The target was the polymerase beta nucleotidyltransferase domain-containing protein from Acetomicrobium.

Target sequence: MDRREELRKTAERCVWVLKDKYKVKKVFLIGSLVTGFIHERSDIDLVVEGLSSDLYIKALTDLWDLLPAGVELNLIPYEDAFESLKEETLKEGELIYG

Starting antibody Fv, numbered sequentially along each chain: VH: EVQLVESGGGLVQPGGSLRLSCAASGFTFSKYVMNWVRQAPGKGLEWVGQILIQSKYSTTHYAESVKGRFTISRDDSKNSLYLQMNSLKTEDTAVYYCARLRLPNLSLDYWGQGTTVTVSS VL: DIVMTQTPLSLSVTPGQPASISCKSSQSLVDDKGKTFLNWVLQKPGQSPQRLIYEVSKRSSGVPDRFSGSGSGTDFTLKISRVEAEDVGVYYCMQTLRNPTFGQGTKLEIK

Predicted starting complex, target first:
Amino acid sequence: MDRREELRKTAERCVWVLKDKYKVKKVFLIGSLVTGFIHERSDIDLVVEGLSSDLYIKALTDLWDLLPAGVELNLIPYEDAFESLKEETLKEGELIYG
Amino acid sequence: EVQLVESGGGLVQPGGSLRLSCAASGFTFSKYVMNWVRQAPGKGLEWVGQILIQSKYSTTHYAESVKGRFTISRDDSKNSLYLQMNSLKTEDTAVYYCARLRLPNLSLDYWGQGTTVTVSS
Amino acid sequence: DIVMTQTPLSLSVTPGQPASISCKSSQSLVDDKGKTFLNWVLQKPGQSPQRLIYEVSKRSSGVPDRFSGSGSGTDFTLKISRVEAEDVGVYYCMQTLRNPTFGQGTKLEIK
């Protein structure tokens, strides 16, 4: 399994937790997994719509347990993102749930 | 030994601005979620907000009472946490503490000594 | 926000006697793995707050075993089996399942 496919499968596991446990509305994949080169330190970048802000740290803790060693996760609430990131997400992001 | 030292408190008029700092030592600062908590004179503890582990998209959350007025930032290269406070109100008068969040048990395991902010005409 | 309600708000205890503080949350603090995000924080006179107990009953390093936490769901208790002079201060329960919230505090004094 190549590195991109491994990271995408990890992202899918994260999405399942967000969907099942936290009842989120949409999840987008952005960043290098969608548009860039994959390297040793590439991150998983998720933009999530519909995650209650007061559950954010708990959700992050649950997702953190799913990450292979050396993989970083950026979990970005869509509602709190800068307008430029919202535009990037809608134009270039990959909707993986919702 | 873990140390958190707040600074930058002082007297400011309503509508003014102030920036607090928290200097961290004795642990790998970049691997911890950091929090601001405040305590008004003679009152209990109130959570102000938090900043997640440094990422290219920076993620912060705030108590409703300060949202839109306060901004939390961090500089992992300087082991420092910041609180920018704008449009200050008399209700913001408090001792401000920085505190470290321990994952995965989600407890605030170390607290600084606090810095006092007084918002008064 | 999850509301945390402490009783009593003030407690005056003869040295060597037990003390008990109640904390009730407006929502369950238990996650789907059975972990409970209830903490106790002590603020001694003139000092900053310090973690006392986490995950309901786990004592922080250096906390004597005369301190014990118990409870489940929405009802929690901190007990001190034999109060000593050094135990004076304000005790807060707090939850971290959602954005952190604190109880009002219970001031413990020696009479």

Every structure and binding outcome described here was predicted by computation, not measured.

The first design made the swap VH I53P in CDR-H2. The starting Fv could not be placed reliably on the target, so I53 had no assignable contacts. The modelled interaction got stronger, and the proline was kept. It made no consistent contact itself, so it may have helped by restricting the loop's shape.

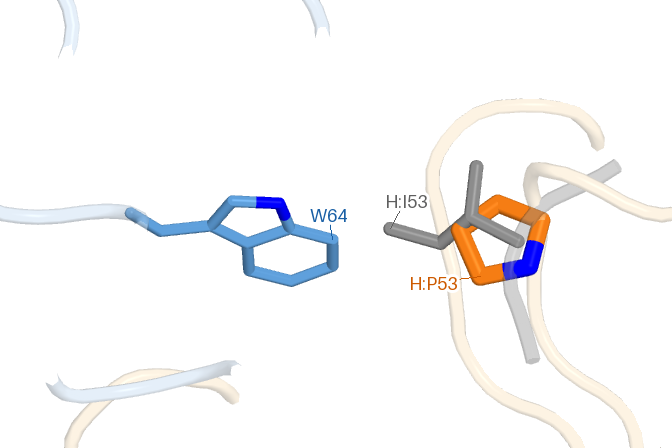
VH I53P beside target W64, with the old side chain gray, the new one orange and the target blue. Here and below, any dashes link polar atoms that lie close in one sampled model; the discussion ignores those that don't recur across predictions.

Next came VH L101R and L106Y in CDR-H3, with VL F37M in CDR-L1. L101 had grazed target I57, L106 had rested on the target's helical I57, K58 and T61, and F37 had lain against K58. Computed binding went down sharply, and the swaps were dropped. No dependable pose remained. Putting charge and bulk against that helix may have spoiled the fit, but no single swap could be blamed.

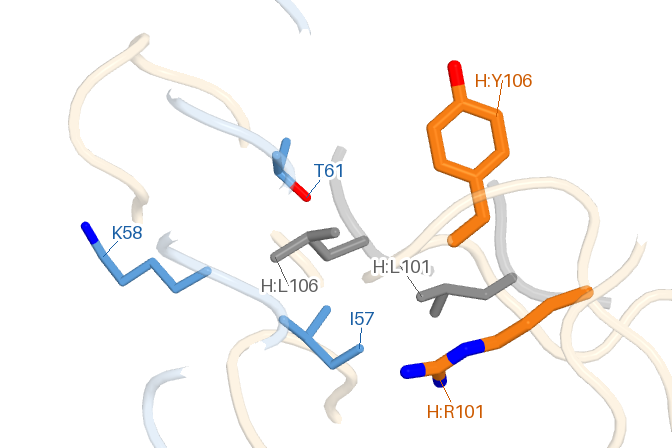
VH L106Y and L101R with target I57, K58 and T61.

VH Q54H replaced a CDR-H2 glutamine lying against target N74, while VL V56A changed a CDR-L2 residue with no regular partner. This was a better predicted binder, and both swaps were carried forward. Neither new side chain held a contact, so the interface offered no explanation.

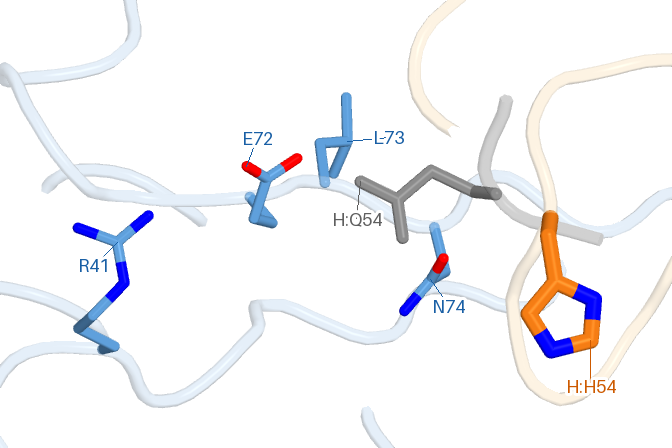
VH Q54H with target R41, E72, L73 and N74.

The following design paired VH S30Y, at a CDR-H1 position clear of the target, with VL F37Y, whose original ring met target K58. It was inferior by the score and was set aside. VH Y30 brushed target E72, VL Y37 still met K58, and VH P104 gained packing against target W64. The added contacts did not account for the loss.

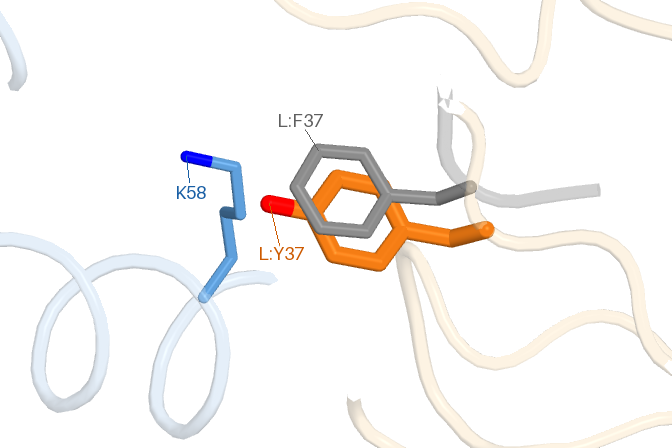
VL F37Y with target K58.

VH H54Q was then combined with VH L103A in CDR-H3 and VL N99L in CDR-L3. H54 had lacked a steady partner, L103 had leaned on target W64, and N99 on target D54. The modelled interaction got much weaker, and nothing was kept. Yet VH Q54 met target N74 and hydrogen-bonded to the L75 backbone, VH A103 retained W64, and VL L99 added a backbone hydrogen bond to D54. VH L52 also reached target L60, leaving no obvious cause for the drop.

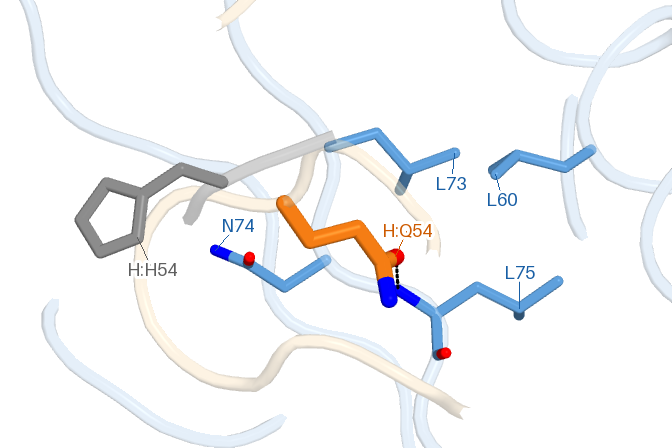
VH H54Q, with the old binder laid onto the new pose, near target L60, L73, N74 and L75.

Another design joined VH H54Q to its neighbor VH S55K, where neither old residue had consistently touched the target. Computed binding stayed about level, and the best design so far was unchanged. Q54 again bonded to the backbone of target L75, and K55 formed a salt bridge with target E72. These polar contacts may only have repaid the cost of shedding water.

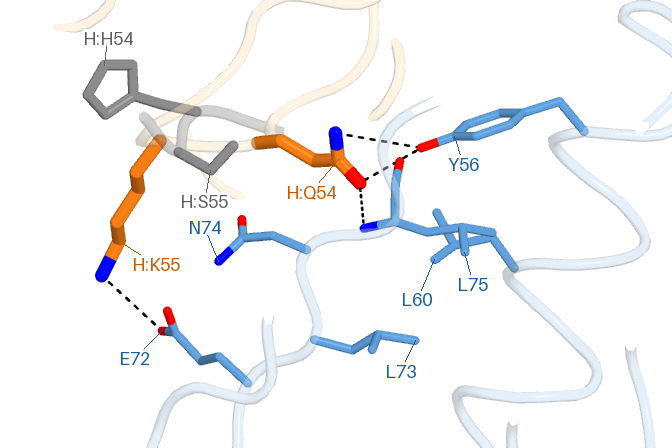
VH H54Q and S55K with target Y56, L60, E72, L73, N74 and L75.

VH H54Q was also tried with VH S58P, again changing CDR-H2 residues without lasting contacts. This design was superior by the score, and both swaps stayed. Q54 made its bond to the target L75 backbone, while P58 remained off the target. Proline may have steadied the loop beside that strand, although the swaps were not tested separately.

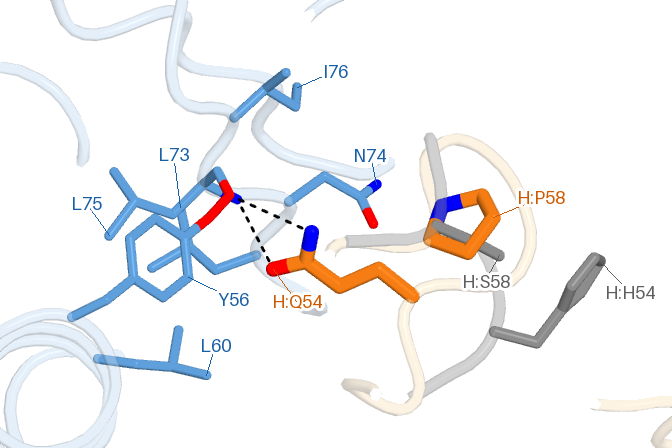
VH H54Q and S58P with target Y56, L60, L73, N74, L75 and I76.

On that background, VH S55K alone replaced a serine that still had no partner. The result was a poorer predicted binder, so serine stayed. The lysine found no stable contact, VH K56 lost its salt bridge to target D45, and VH Y57 came away from target N74. The cost probably came through these disturbed neighbors.

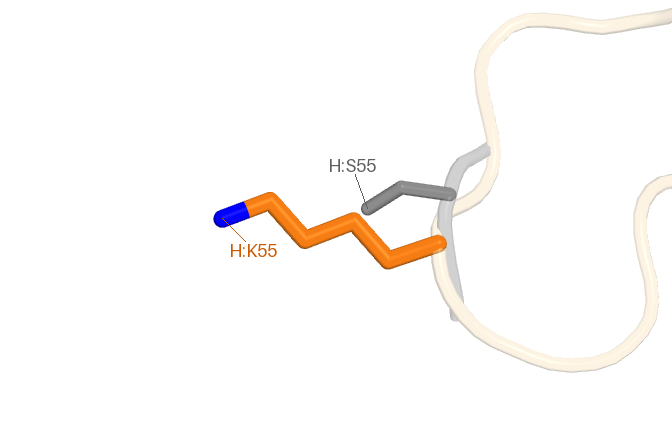
VH S55K, with no target residue close enough to draw.

The same swap of the free serine, VH S55K, was next paired with VL N99L. N99 had held target D54 through packing and a backbone-to-backbone hydrogen bond. Computed binding fell below the best design so far, and both were discarded. L99 preserved those contacts, and K55 skimmed target D43. VH K31 gained a salt bridge to target E72 and VH Q54 a hydrogen bond to target Y56, but the same VH K56 and Y57 contacts were lost again, perhaps outweighing them.

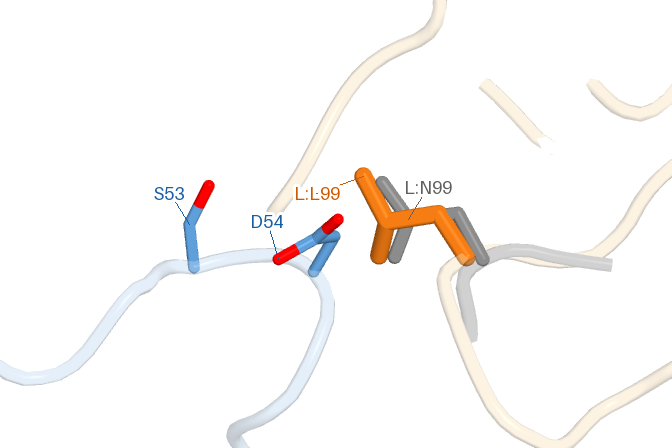
VL N99L with target S53 and D54.

VH L52N, T59M and L103I came together. In CDR-H2, L52 had covered target Y56, I57 and L60, and T59 had touched Y56 and P77; in CDR-H3, L103 had sat on W64. The modelled interaction strengthened, making this the best design so far. N52 only grazed the leucine's former partners, whereas M59 extended its contacts to target D80 and I103 to target T61. Broader packing may have helped, though the credit belonged to the set.

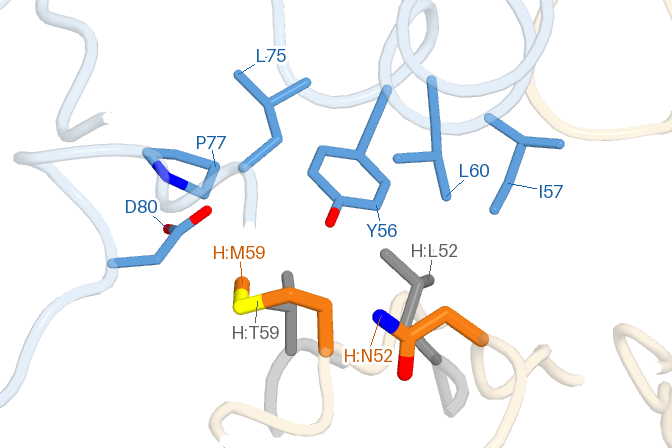
VH T59M and L52N with target Y56, I57, L60, L75, P77 and D80.

A design confined to VL carried D31E, F37M and N99L. D31 in CDR-L1 had packed and formed a salt bridge with target K58, close to the like-charged D62. F37 had also touched K58, and N99 had held D54. This was a far poorer predicted binder and was rejected. E31 and L99 preserved the old contacts, and VH H61 gained a bond to the target S53 backbone, but M37 lost K58. Removing the ring from beside that lysine was a plausible, unisolated cause.

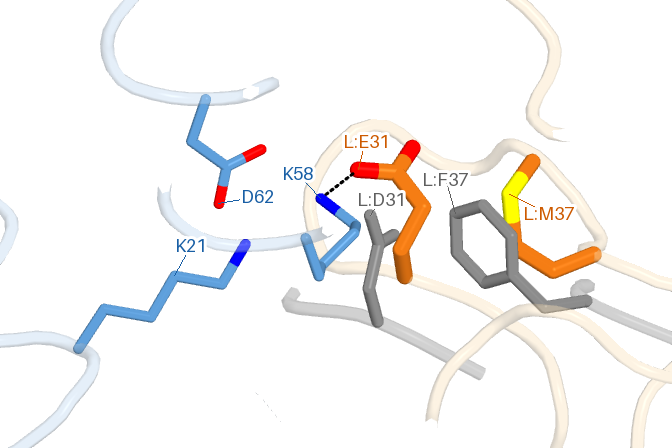
VL D31E and F37M with target K21, K58 and D62.

VH S55K then accompanied VH I103A. By now S55 lightly touched target N74, while I103 lay against T61 and W64. Computed binding went up, and both swaps were adopted. K55 still only brushed N74, and A103 kept W64 but gave up T61. VL D31 gained a salt bridge to target K21 as VL K33 lost one to target D65. Both new residues had appeared in unsuccessful designs, suggesting that their value depended on their surroundings.

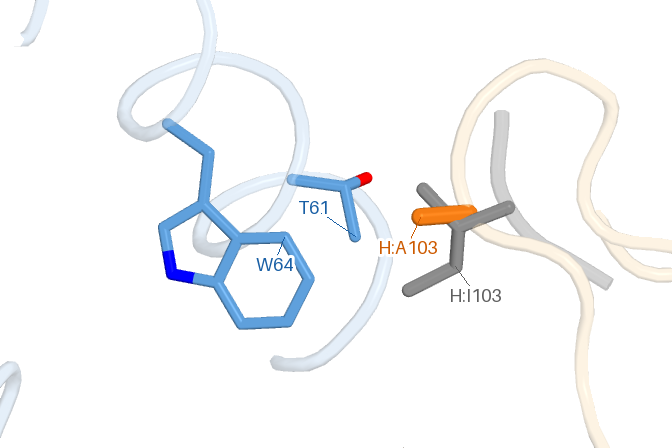
VH I103A with target T61 and W64.

VH Q54S and L106Y followed. Q54 had packed against target N74 and hydrogen-bonded to Y56 and the L75 backbone, and L106 had rested on target K58 and T61. By the score the design was far inferior, and it was abandoned. S54 bonded only to N74. Y106 kept its packing and added hydrogen bonds to target T61 and D62, but VL L97 lost K58. Serine was probably too short to replace glutamine, and tyrosine may have crowded the helix.

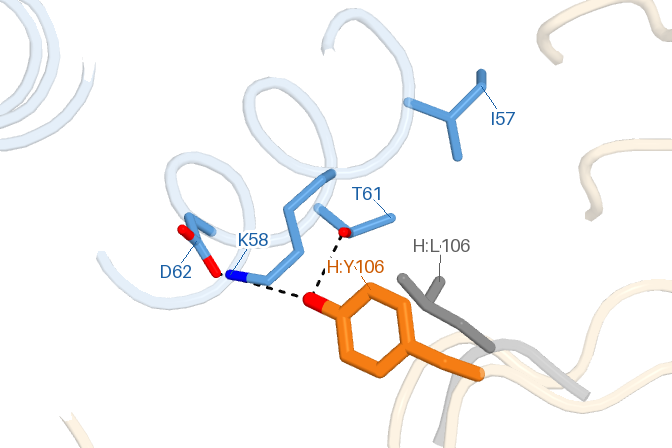
VH L106Y with target I57, K58, T61 and D62.

VL L97F enlarged the CDR-L3 leucine that touched target K58. The modelled interaction was essentially unchanged, and leucine was retained. Phenylalanine reached target L55 as well as K58, suggesting room for a larger hydrophobe but little reward.

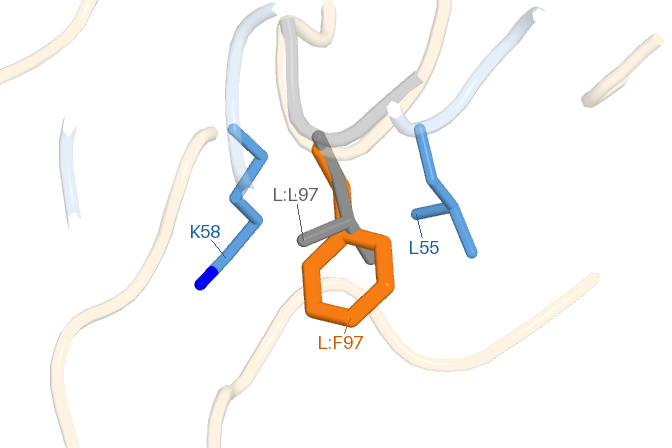
VL L97F with target L55 and K58.

VH K56R altered the CDR-H2 lysine that formed salt bridges with target D43 and D45. Computed binding hardly moved, so lysine stayed. Arginine made only glancing contact with D45, so nearby positive charge may have mattered more than exact pairing.

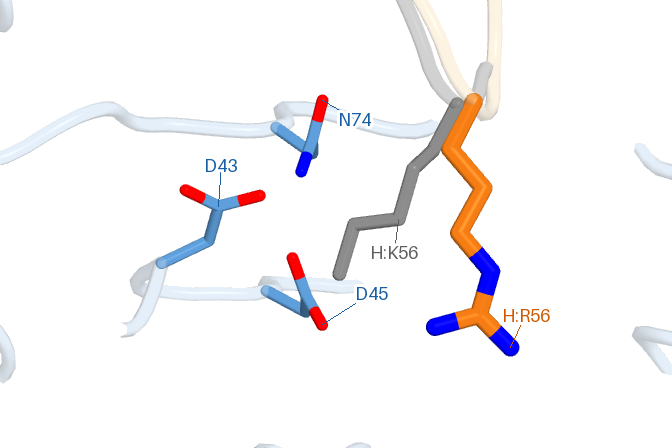
VH K56R with target D43, D45 and N74.

VH A103K and VL L97D put charges at positions that had packed against target W64 and K58, respectively. The modelled interaction weakened, and neither was kept. K103 still met W64, VH Q54 gained packing with target L75, and VH K55 paired with target E72. VL D97 formed a salt bridge to K58, while VL D31 lost its hold on that lysine and moved away from D62. The new aspartate may simply have displaced an existing partner.

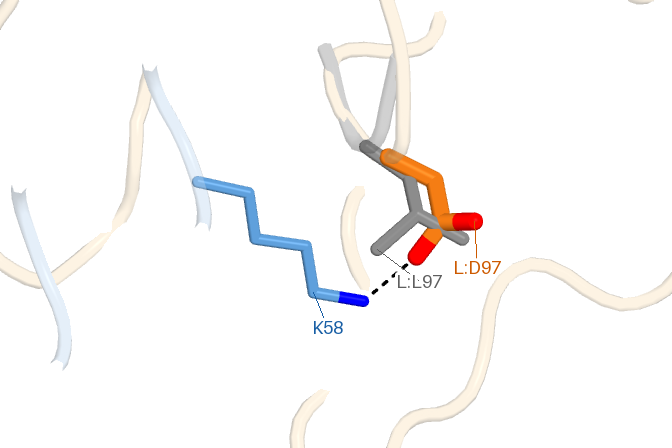
VL L97D with target K58.

The best design overall was the one that added VH S55K and I103A. Relative to the start, it carried VH L52N, I53P, S55K, S58P, T59M and L103A, plus VL V56A. It was a far better predicted binder, with a confidently modelled interface.

Final sequence: VH: EVQLVESGGGLVQPGGSLRLSCAASGFTFSKYVMNWVRQAPGKGLEWVGQINPQKKYPMTHYAESVKGRFTISRDDSKNSLYLQMNSLKTEDTAVYYCARLRAPNLSLDYWGQGTTVTVSS VL: DIVMTQTPLSLSVTPGQPASISCKSSQSLVDDKGKTFLNWVLQKPGQSPQRLIYEASKRSSGVPDRFSGSGSGTDFTLKISRVEAEDVGVYYCMQTLRNPTFGQGTKLEIK

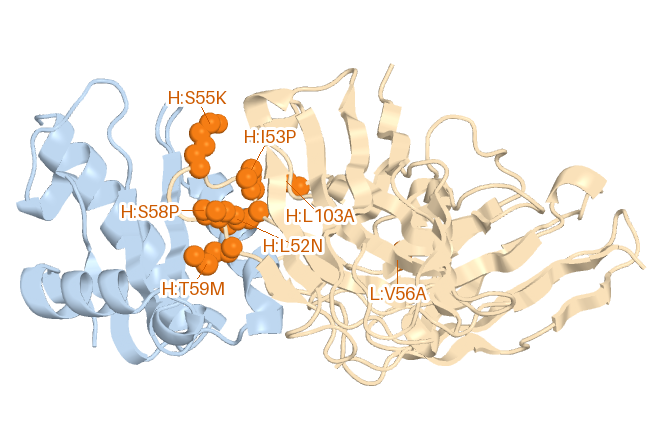
The whole final complex, with the target pale blue, the binder pale orange and side chains that differ from the start as orange spheres.

Along the target helix, the predictions favored mostly nonpolar packing: VH V33 and Q50 on I57, VH L106 on K58 and T61, and compact VH P53 and A103 on W64. Target K58 was best served by aromatic VL F37, a hydrophobe at VL 97 and acidic VL D31, which also joined VL D32 in pairing with target K21. Target D54 took a salt bridge from VL R98 and a backbone hydrogen bond from VL N99.

In CDR-H2, they favored VH Q54, long enough to bond to both target Y56 and the L75 backbone, and a positive residue at VH 56 near target D43 and D45. VH N52, Y57 and M59, with framework H61, covered the target surface around Y56, N74, I76 and P77, and prolines at VH 53 and 58 possibly stiffened the loop. They disfavored designs that shortened VH Q54 to serine, put tyrosine at VH 106, replaced VL F37 or N99, or added a competing acid beside target K58, although each of those swaps was seen only in combination.